The target was a bacterial DUF4440 domain-containing protein.

Target sequence: MSILAKYNAAMEAKDEAAMNEILHDDYKFTMHASGNVLGKADVIKWAMSGDIKRDKIRVLFENDEIGVEHAFVTFNDGNTEAVMAVFKYQDGKMISLETGATKIPK

Starting nanobody (VHH), numbered sequentially along the chain: QLQLVESGGGLVQAGGSMRLSCAASGFLYIKAMGWHRQAPGKQRELVAKIDSGGADYDDSVKGRFTISRDNTKNTVYLQMNSLKVEDTAVYYCAATRHEYNSNVTYWGQGTQVTVSS

The two are predicted to dock like this:
């Protein structure tokens, strides 16, 4: 399975052990609107919380350096975003995430 | 339903102490919690916030106020010591949850703190 396929399965299953294996120890997700940076531990905590549901996942591109996918993400307050995600890889692990996210009106 | 409920406000003499509490319900994930205040005729201002990186305070309250969080109950506290008349305000609890491309802030109804000279 590709890195992105493993990630999508781990996120769906809320598999903490798989997430720890997939993410590089220096993993960073930059939150553009706030300027906050989420590291590996914070992202795994959020992923395990149940706050995030992902739907209609489309893998758009993947090679040894980069993975690109689109998904609809619904949070536990009912807000939904259409998310274009770019993952970068290092040493066969995900080392960074950058997203473009559009709020879906209710 | 996501809710924030403040408690602990009231009347206190200058130099006194007071502890505010805020309980969050319905949240599966909270990135940060904090307290803001709004004095009559002024804009709402940040007092203190706490996240996984620690606590942050407005300069006007450093050394006098302490924010703490009980993650098992999703409750945040503000211990206010050495209170001054200028601390008089409505205090609002805030909780911030990340979405992928934005912050979402939820507010409590507010609790009045009145510091008399």

All structures and binding outcomes described here were computed, and none was measured.

The first mutant carried serine in place of Tyr29, in the binder's CDR1, and ranked lower than the starting design, which remained the baseline. The tyrosine had rested against Trp46, Ser49 and Asp51 of the target. The mutant could not be placed on the target with confidence, but serine was probably too short to cover the surface that the ring had covered.

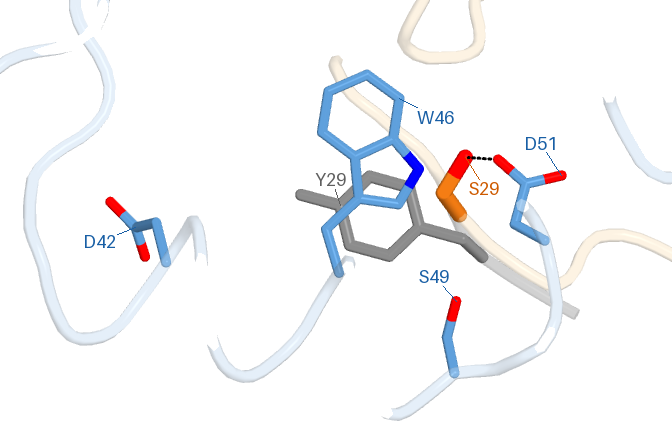
Serine in place of Tyr29 near target Asp42, Trp46, Ser49 and Asp51, with the old side chain gray, the new one orange and target residues blue. Dashes in these pictures mark polar contacts in a single prediction; the text counts only contacts that most of the models share.

Phenylalanine in place of Tyr29, combined with tyrosine in place of Asn101 in CDR3, came out far behind in the prediction. One substitution removed the hydroxyl from the ring beside target Trp46, and the other replaced a side chain that had hydrogen-bonded to the backbone of target Ala101. No reliable pose emerged, and the loss could not be assigned to either change alone.

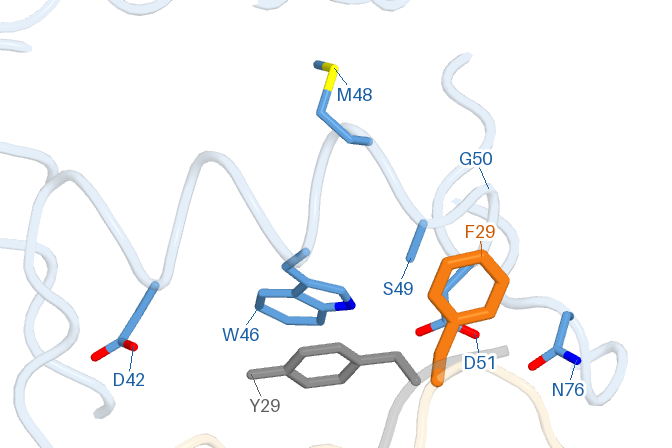
Phenylalanine in place of Tyr29, overlaid on the baseline pose near target Trp46, Ser49 and Asp51.

With threonine in place of Tyr29 and aspartate in place of Ser102, the predicted effect was negative. Ser102, in CDR3, had only grazed target Met31, Ala33 and Glu81. Losing the aromatic ring or bringing a negative charge near Glu81 could each have contributed, although the mutant's position was too uncertain to tell.

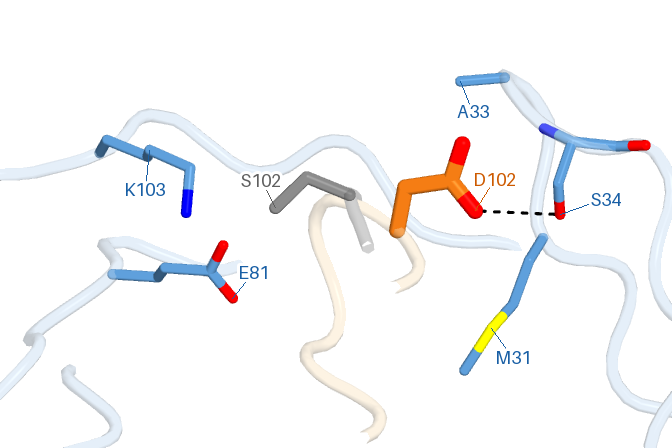
Aspartate in place of Ser102, with target Met31, Ala33, Ser34, Glu81 and Lys103.

Isoleucine in place of Leu28 ranked worse than the baseline. This CDR1 leucine had lain against Gly50, Asp51 and Asn76 in the target's loops, and the mutant gave no dependable structure for comparison. The two side chains are equal in size and similarly hydrophobic, so the result suggested a preference of shape: isoleucine branches closer to the backbone.

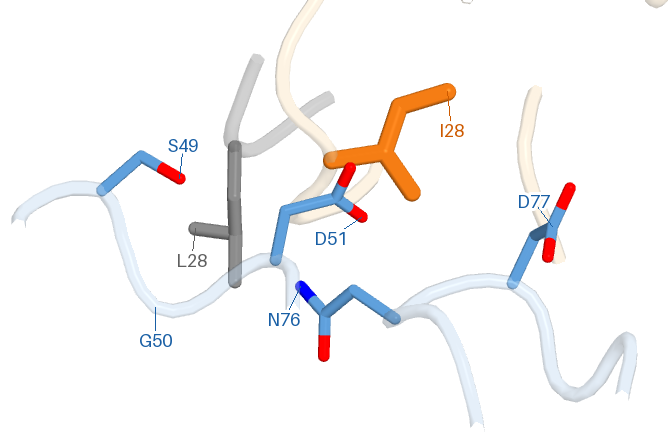
Isoleucine in place of Leu28, beside target Ser49, Gly50, Asp51, Asn76 and Asp77.

Aspartate in place of Glu99, in CDR3, was predicted to impair binding. The glutamate had touched target Phe75, hydrogen-bonded to Asn79 and formed a salt bridge with Lys103, while lying close to the like charges of Asp77 and Glu81. The new contacts could not be established. A shorter acid may have kept the repulsion while reaching its favorable partners less easily.

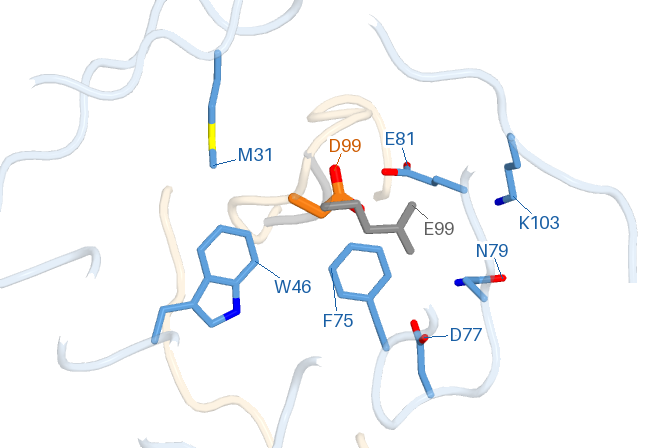
Aspartate in place of Glu99, among target Phe75, Asp77, Asn79, Glu81 and Lys103.

Proline in place of His98 ranked far higher and became the baseline. The histidine, in CDR3, had contacted target Met31, Asn36, Leu38 and Trp46, whereas proline kept only Trp46. Elsewhere, binder Leu28 reached target Ser49 and binder Lys31 reached target Asn36, while binder Arg97 lost its salt bridge to target Asp51. These contacts did not readily explain so large a gain. Proline restricts the backbone and may have held the loop in a shape suited to the target.

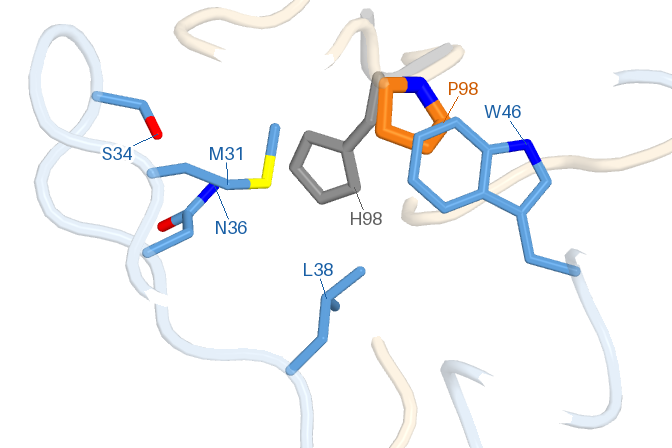
Proline in place of His98, with target Met31, Ser34, Asn36, Leu38 and Trp46.

On the Pro98 baseline, tyrosine in place of Arg97 had a strongly negative predicted effect. This CDR3 arginine had leaned on target Phe75 and formed a salt bridge with Asp77. The mutant had no convincing placement. A tyrosine could in principle pack against phenylalanine, but it cannot supply a positive charge, which was likely important on this acidic part of the target.

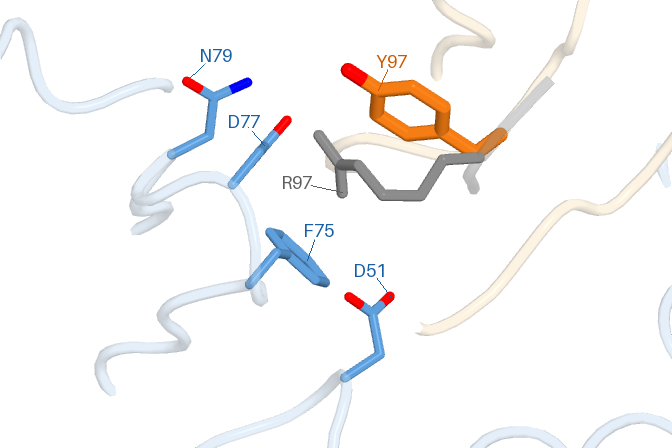
Tyrosine in place of Arg97, overlaid on the baseline pose near target Asp51, Phe75, Asp77 and Asn79.

The mutant with valine in place of Tyr29 ranked far worse. In this baseline the tyrosine lay against target Lys45, Trp46 and Asp51, and valine retained Trp46 and Asp51 but no longer reached Lys45. Binder Arg97 regained its salt bridge to target Asp51 and packed against Asp77, without making up the difference. A small hydrophobic group appeared to be a poor substitute for a broad ring along the target's helix.

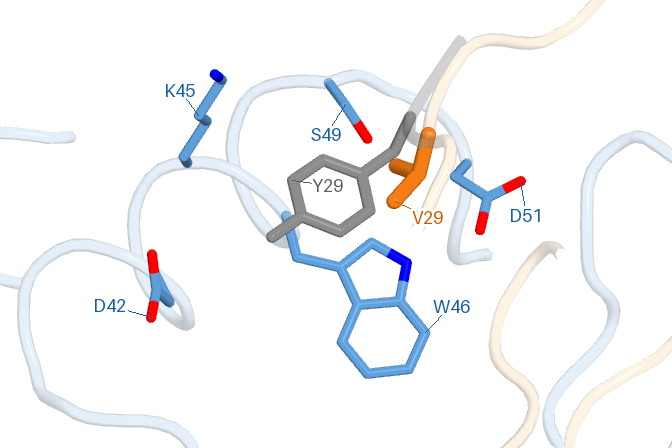
Valine in place of Tyr29, beside target Asp42, Lys45, Trp46, Ser49 and Asp51.

Valine in place of Tyr29 was then paired with leucine in place of Arg97, and the pair came out far behind the baseline in the prediction. The binder gave up both the ring against target Lys45 and Trp46 and the charge that had paired with target Asp77, and its pose was unresolved. Valine alone had already caused a large drop, so leucine's share was unclear.

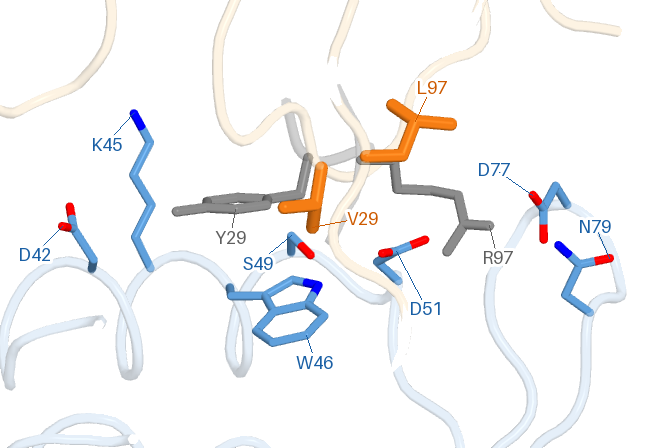
Valine in place of Tyr29 and leucine in place of Arg97, overlaid on the baseline pose near target Lys45, Trp46, Asp51 and Asp77.

Phenylalanine in place of Tyr29, this time alone, ranked lower. The ring met target Lys45, Trp46 and Asp51 just as tyrosine had. Binder Arg97 recovered its salt bridge with target Asp51, and binder Glu99 stopped packing against target Glu81. The hydroxyl thus seemed to matter, perhaps because it suited the polar surroundings, although no hydrogen bond to the target had been seen for it.

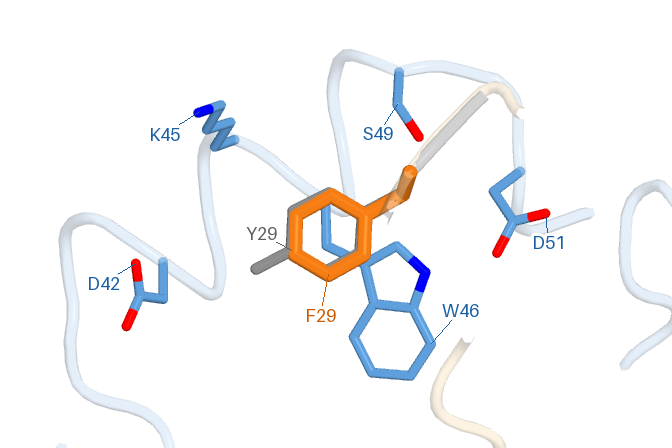
Phenylalanine in place of Tyr29, with target Asp42, Lys45, Trp46, Ser49 and Asp51.

Arginine in place of Tyr106, at the end of CDR3, was predicted to impair binding severely. The tyrosine had hydrogen-bonded to target Asp77. Arginine might seem a natural partner for that acid, but no trustworthy complex was obtained. Binder Arg97 already paired with Asp77, so another long, positive side chain may have crowded the site while sacrificing a well-placed hydroxyl.

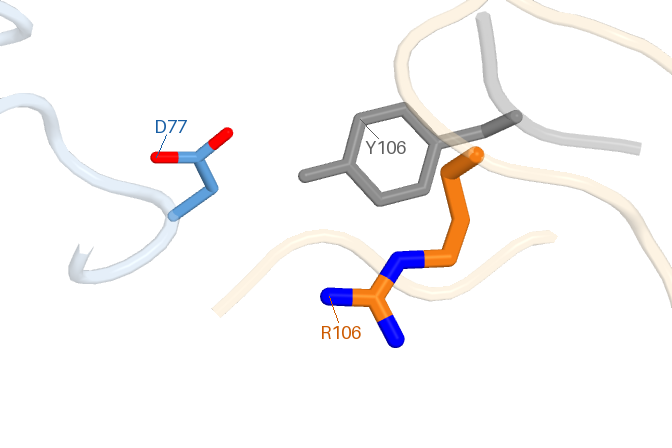
Arginine in place of Tyr106, next to target Asp77.

With arginine in place of Glu99, the ranking was essentially unchanged, and the baseline kept its glutamate. Arginine stayed against target Phe75 and turned the like-charge approach to Asp77 into a salt bridge, but gave up the hydrogen bond to Asn79 and the salt bridge to Lys103. Binder Arg97 also paired with target Asp51 again. Gains and losses may have cancelled, and the position evidently did not demand a negative charge.

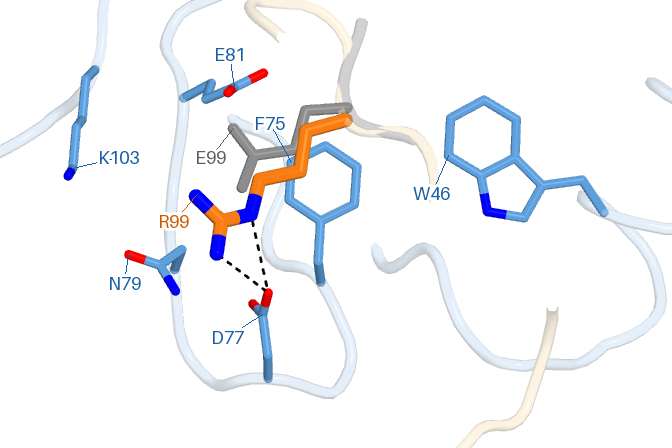
Arginine in place of Glu99, among target Phe75, Asp77, Asn79, Glu81 and Lys103.

Histidine in place of Gly26, in CDR1, came out behind in the prediction. The glycine backbone had hydrogen-bonded to target Asn76, whereas histidine made no persistent contact with the target. Nearby, binder Leu28 lost its hold on target Ser49 and Gly50. Glycine allows backbone angles that other residues disfavor, so replacing it may have shifted this stretch of the loop.

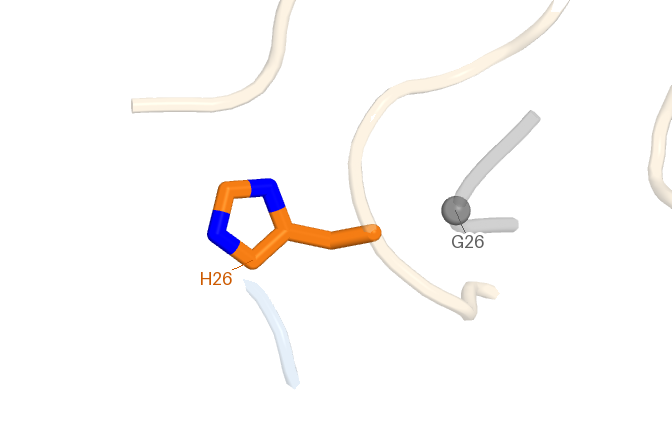
Histidine in place of Gly26, with no target residue near enough to be drawn.

Tyrosine in place of Asn101 ranked better and was carried forward alongside Pro98. In the preceding baseline, the asparagine had packed only against target Ala101. Tyrosine extended this to Ala33 and Lys103, and its backbone hydrogen-bonded to target Glu81. Binder Arg97 gained the salt bridge to target Asp51, and binder Pro98 reached target Leu38, while binder Tyr29, Lys31 and Glu99 lost packing against target Asp51, Asn36 and Glu81, respectively. Broader coverage at position 101 plausibly explained the gain. The same substitution had earlier been part of a mutant that ranked far lower, but that one had also contained Phe29 and His98.

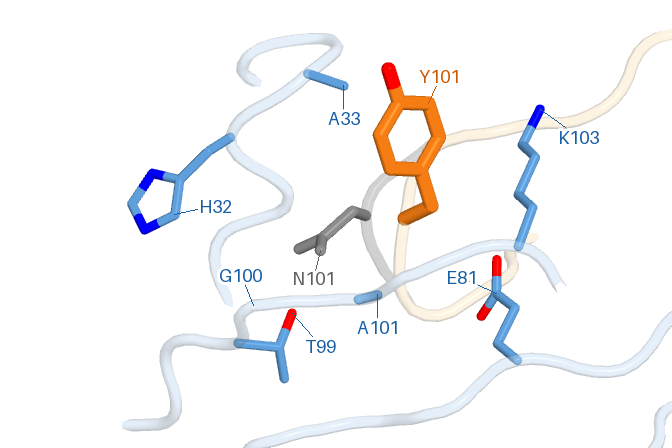
Tyrosine in place of Asn101, with target Ala33, Glu81, Ala101 and Lys103.

Against this baseline, the predicted effect of tryptophan in place of Asn103 was negative. The CDR3 asparagine had only brushed target Met31, Ser34 and Asn36. Tryptophan settled against Met31 and Asn36, and binder Lys31 gained a salt bridge with target Asp42. The added contacts did not account for the drop, though the bulky ring may have strained the loop.

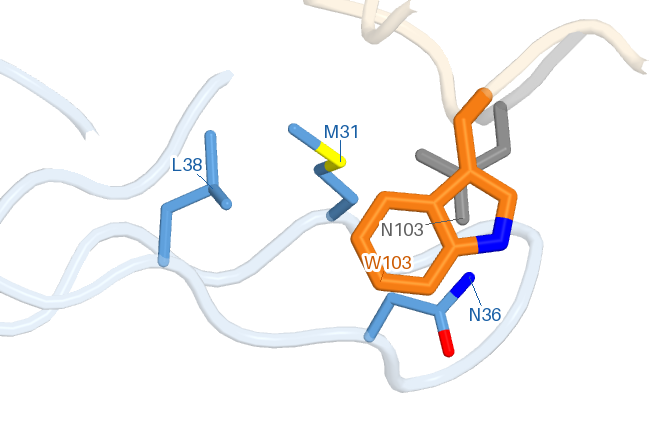
Tryptophan in place of Asn103, beside target Met31, Asn36 and Leu38.

Isoleucine in place of Leu28, now tested with Pro98 and Tyr101 present, ranked lower. It touched target Ser49, Gly50, Asp51 and Asn76 as leucine had, and binder Tyr29 gained contact with target Ser49. However, the backbone hydrogen bond between binder Gly26 and target Asn76 disappeared. Branching near the backbone may have disturbed CDR1, which would also fit the earlier isoleucine result.

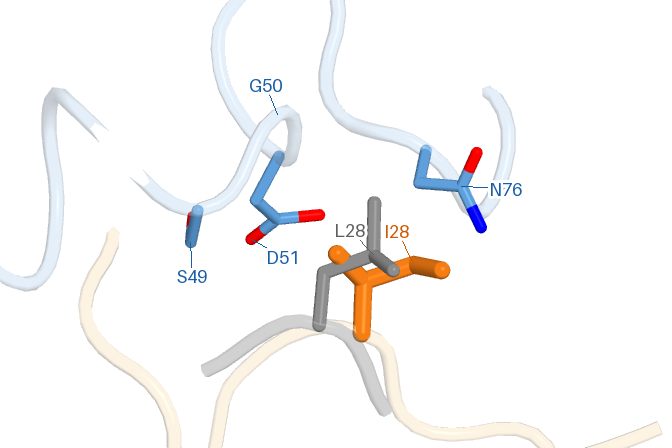
Isoleucine in place of Leu28, with target Ser49, Gly50, Asp51 and Asn76.

Glycine in place of Glu99, together with leucine in place of Tyr101, came out ahead in the prediction and became the baseline. Glycine only skimmed the target and lost the hydrogen bond to Asn79, but it also removed a negative charge from beside target Asp77 and Glu81. Leucine kept the backbone hydrogen bond to target Glu81 and the contact with Ala101, letting go of Ala33 and Lys103. Binder Pro98 and Asn103 both came to rest on target Met31, and Asn103 hydrogen-bonded to target Asn36, while binder Arg97 lost its bridge to target Asp51. Smaller side chains may have let CDR3 settle more closely. Charge relief alone seemed an incomplete explanation, since arginine at position 99 had made little difference, and neither substitution was tested separately.

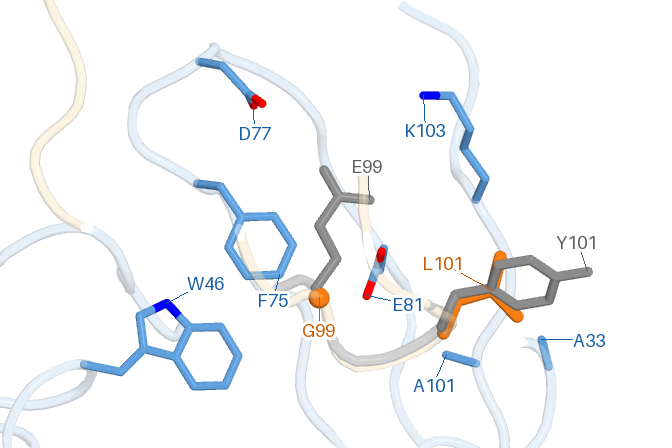
Glycine in place of Glu99 and leucine in place of Tyr101, with target Ala33, Phe75, Asp77, Glu81, Ala101 and Lys103.

This mutant, carrying Pro98, Gly99 and Leu101, was the best overall. It ranked far higher than the starting design, and its interface was modelled with confidence.

Final sequence: QLQLVESGGGLVQAGGSMRLSCAASGFLYIKAMGWHRQAPGKQRELVAKIDSGGADYDDSVKGRFTISRDNTKNTVYLQMNSLKVEDTAVYYCAATRPGYLSNVTYWGQGTQVTVSS

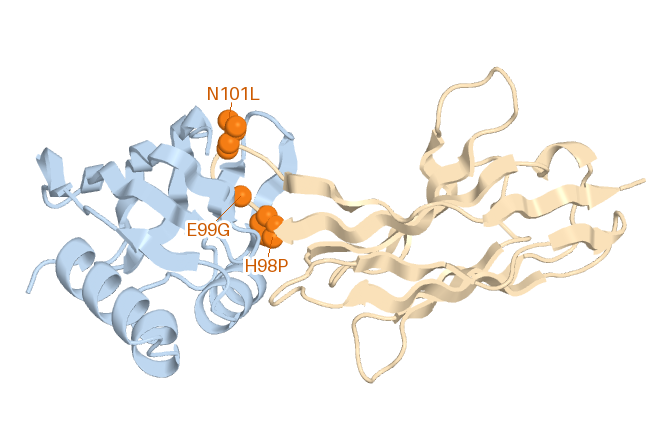
The whole final complex, with the target pale blue, the binder pale orange and the side chains that differ from the start as orange spheres.

For this target, the predictions favored a CDR3 that fitted against a hydrophobic patch while satisfying the acidic residues beside it. At its center, binder Tyr100 lay among target Phe29, Trp46, Ile52, Val73, Phe75, Val83, Leu97 and Thr99, with backbone hydrogen bonds to Glu81 and Thr99. It was never varied, so the case for a large aromatic there rested on contacts alone. Proline at binder position 98, against target Met31, Leu38 and Trp46, gave the largest gain of any single substitution. Glycine at 99 and leucine at 101 were favored as a pair, and both tyrosine and leucine at 101 combined packing on target Ala101 with a backbone bond to Glu81. Target Asp77 was best served by the positive charge of binder Arg97 and the hydroxyl of binder Tyr106.

In CDR1, the predictions favored glycine at 26 for its backbone bond to target Asn76, leucine at 28 against the target's loops, and tyrosine at 29 against target Lys45 and Trp46. The changes to avoid were a smaller side chain or a missing hydroxyl at 29, isoleucine at 28, histidine at 26, tryptophan at 103, an uncharged residue at 97 and arginine at 106. Added contacts did not reliably raise a mutant's rank, and the fit of the loops appeared to matter at least as much.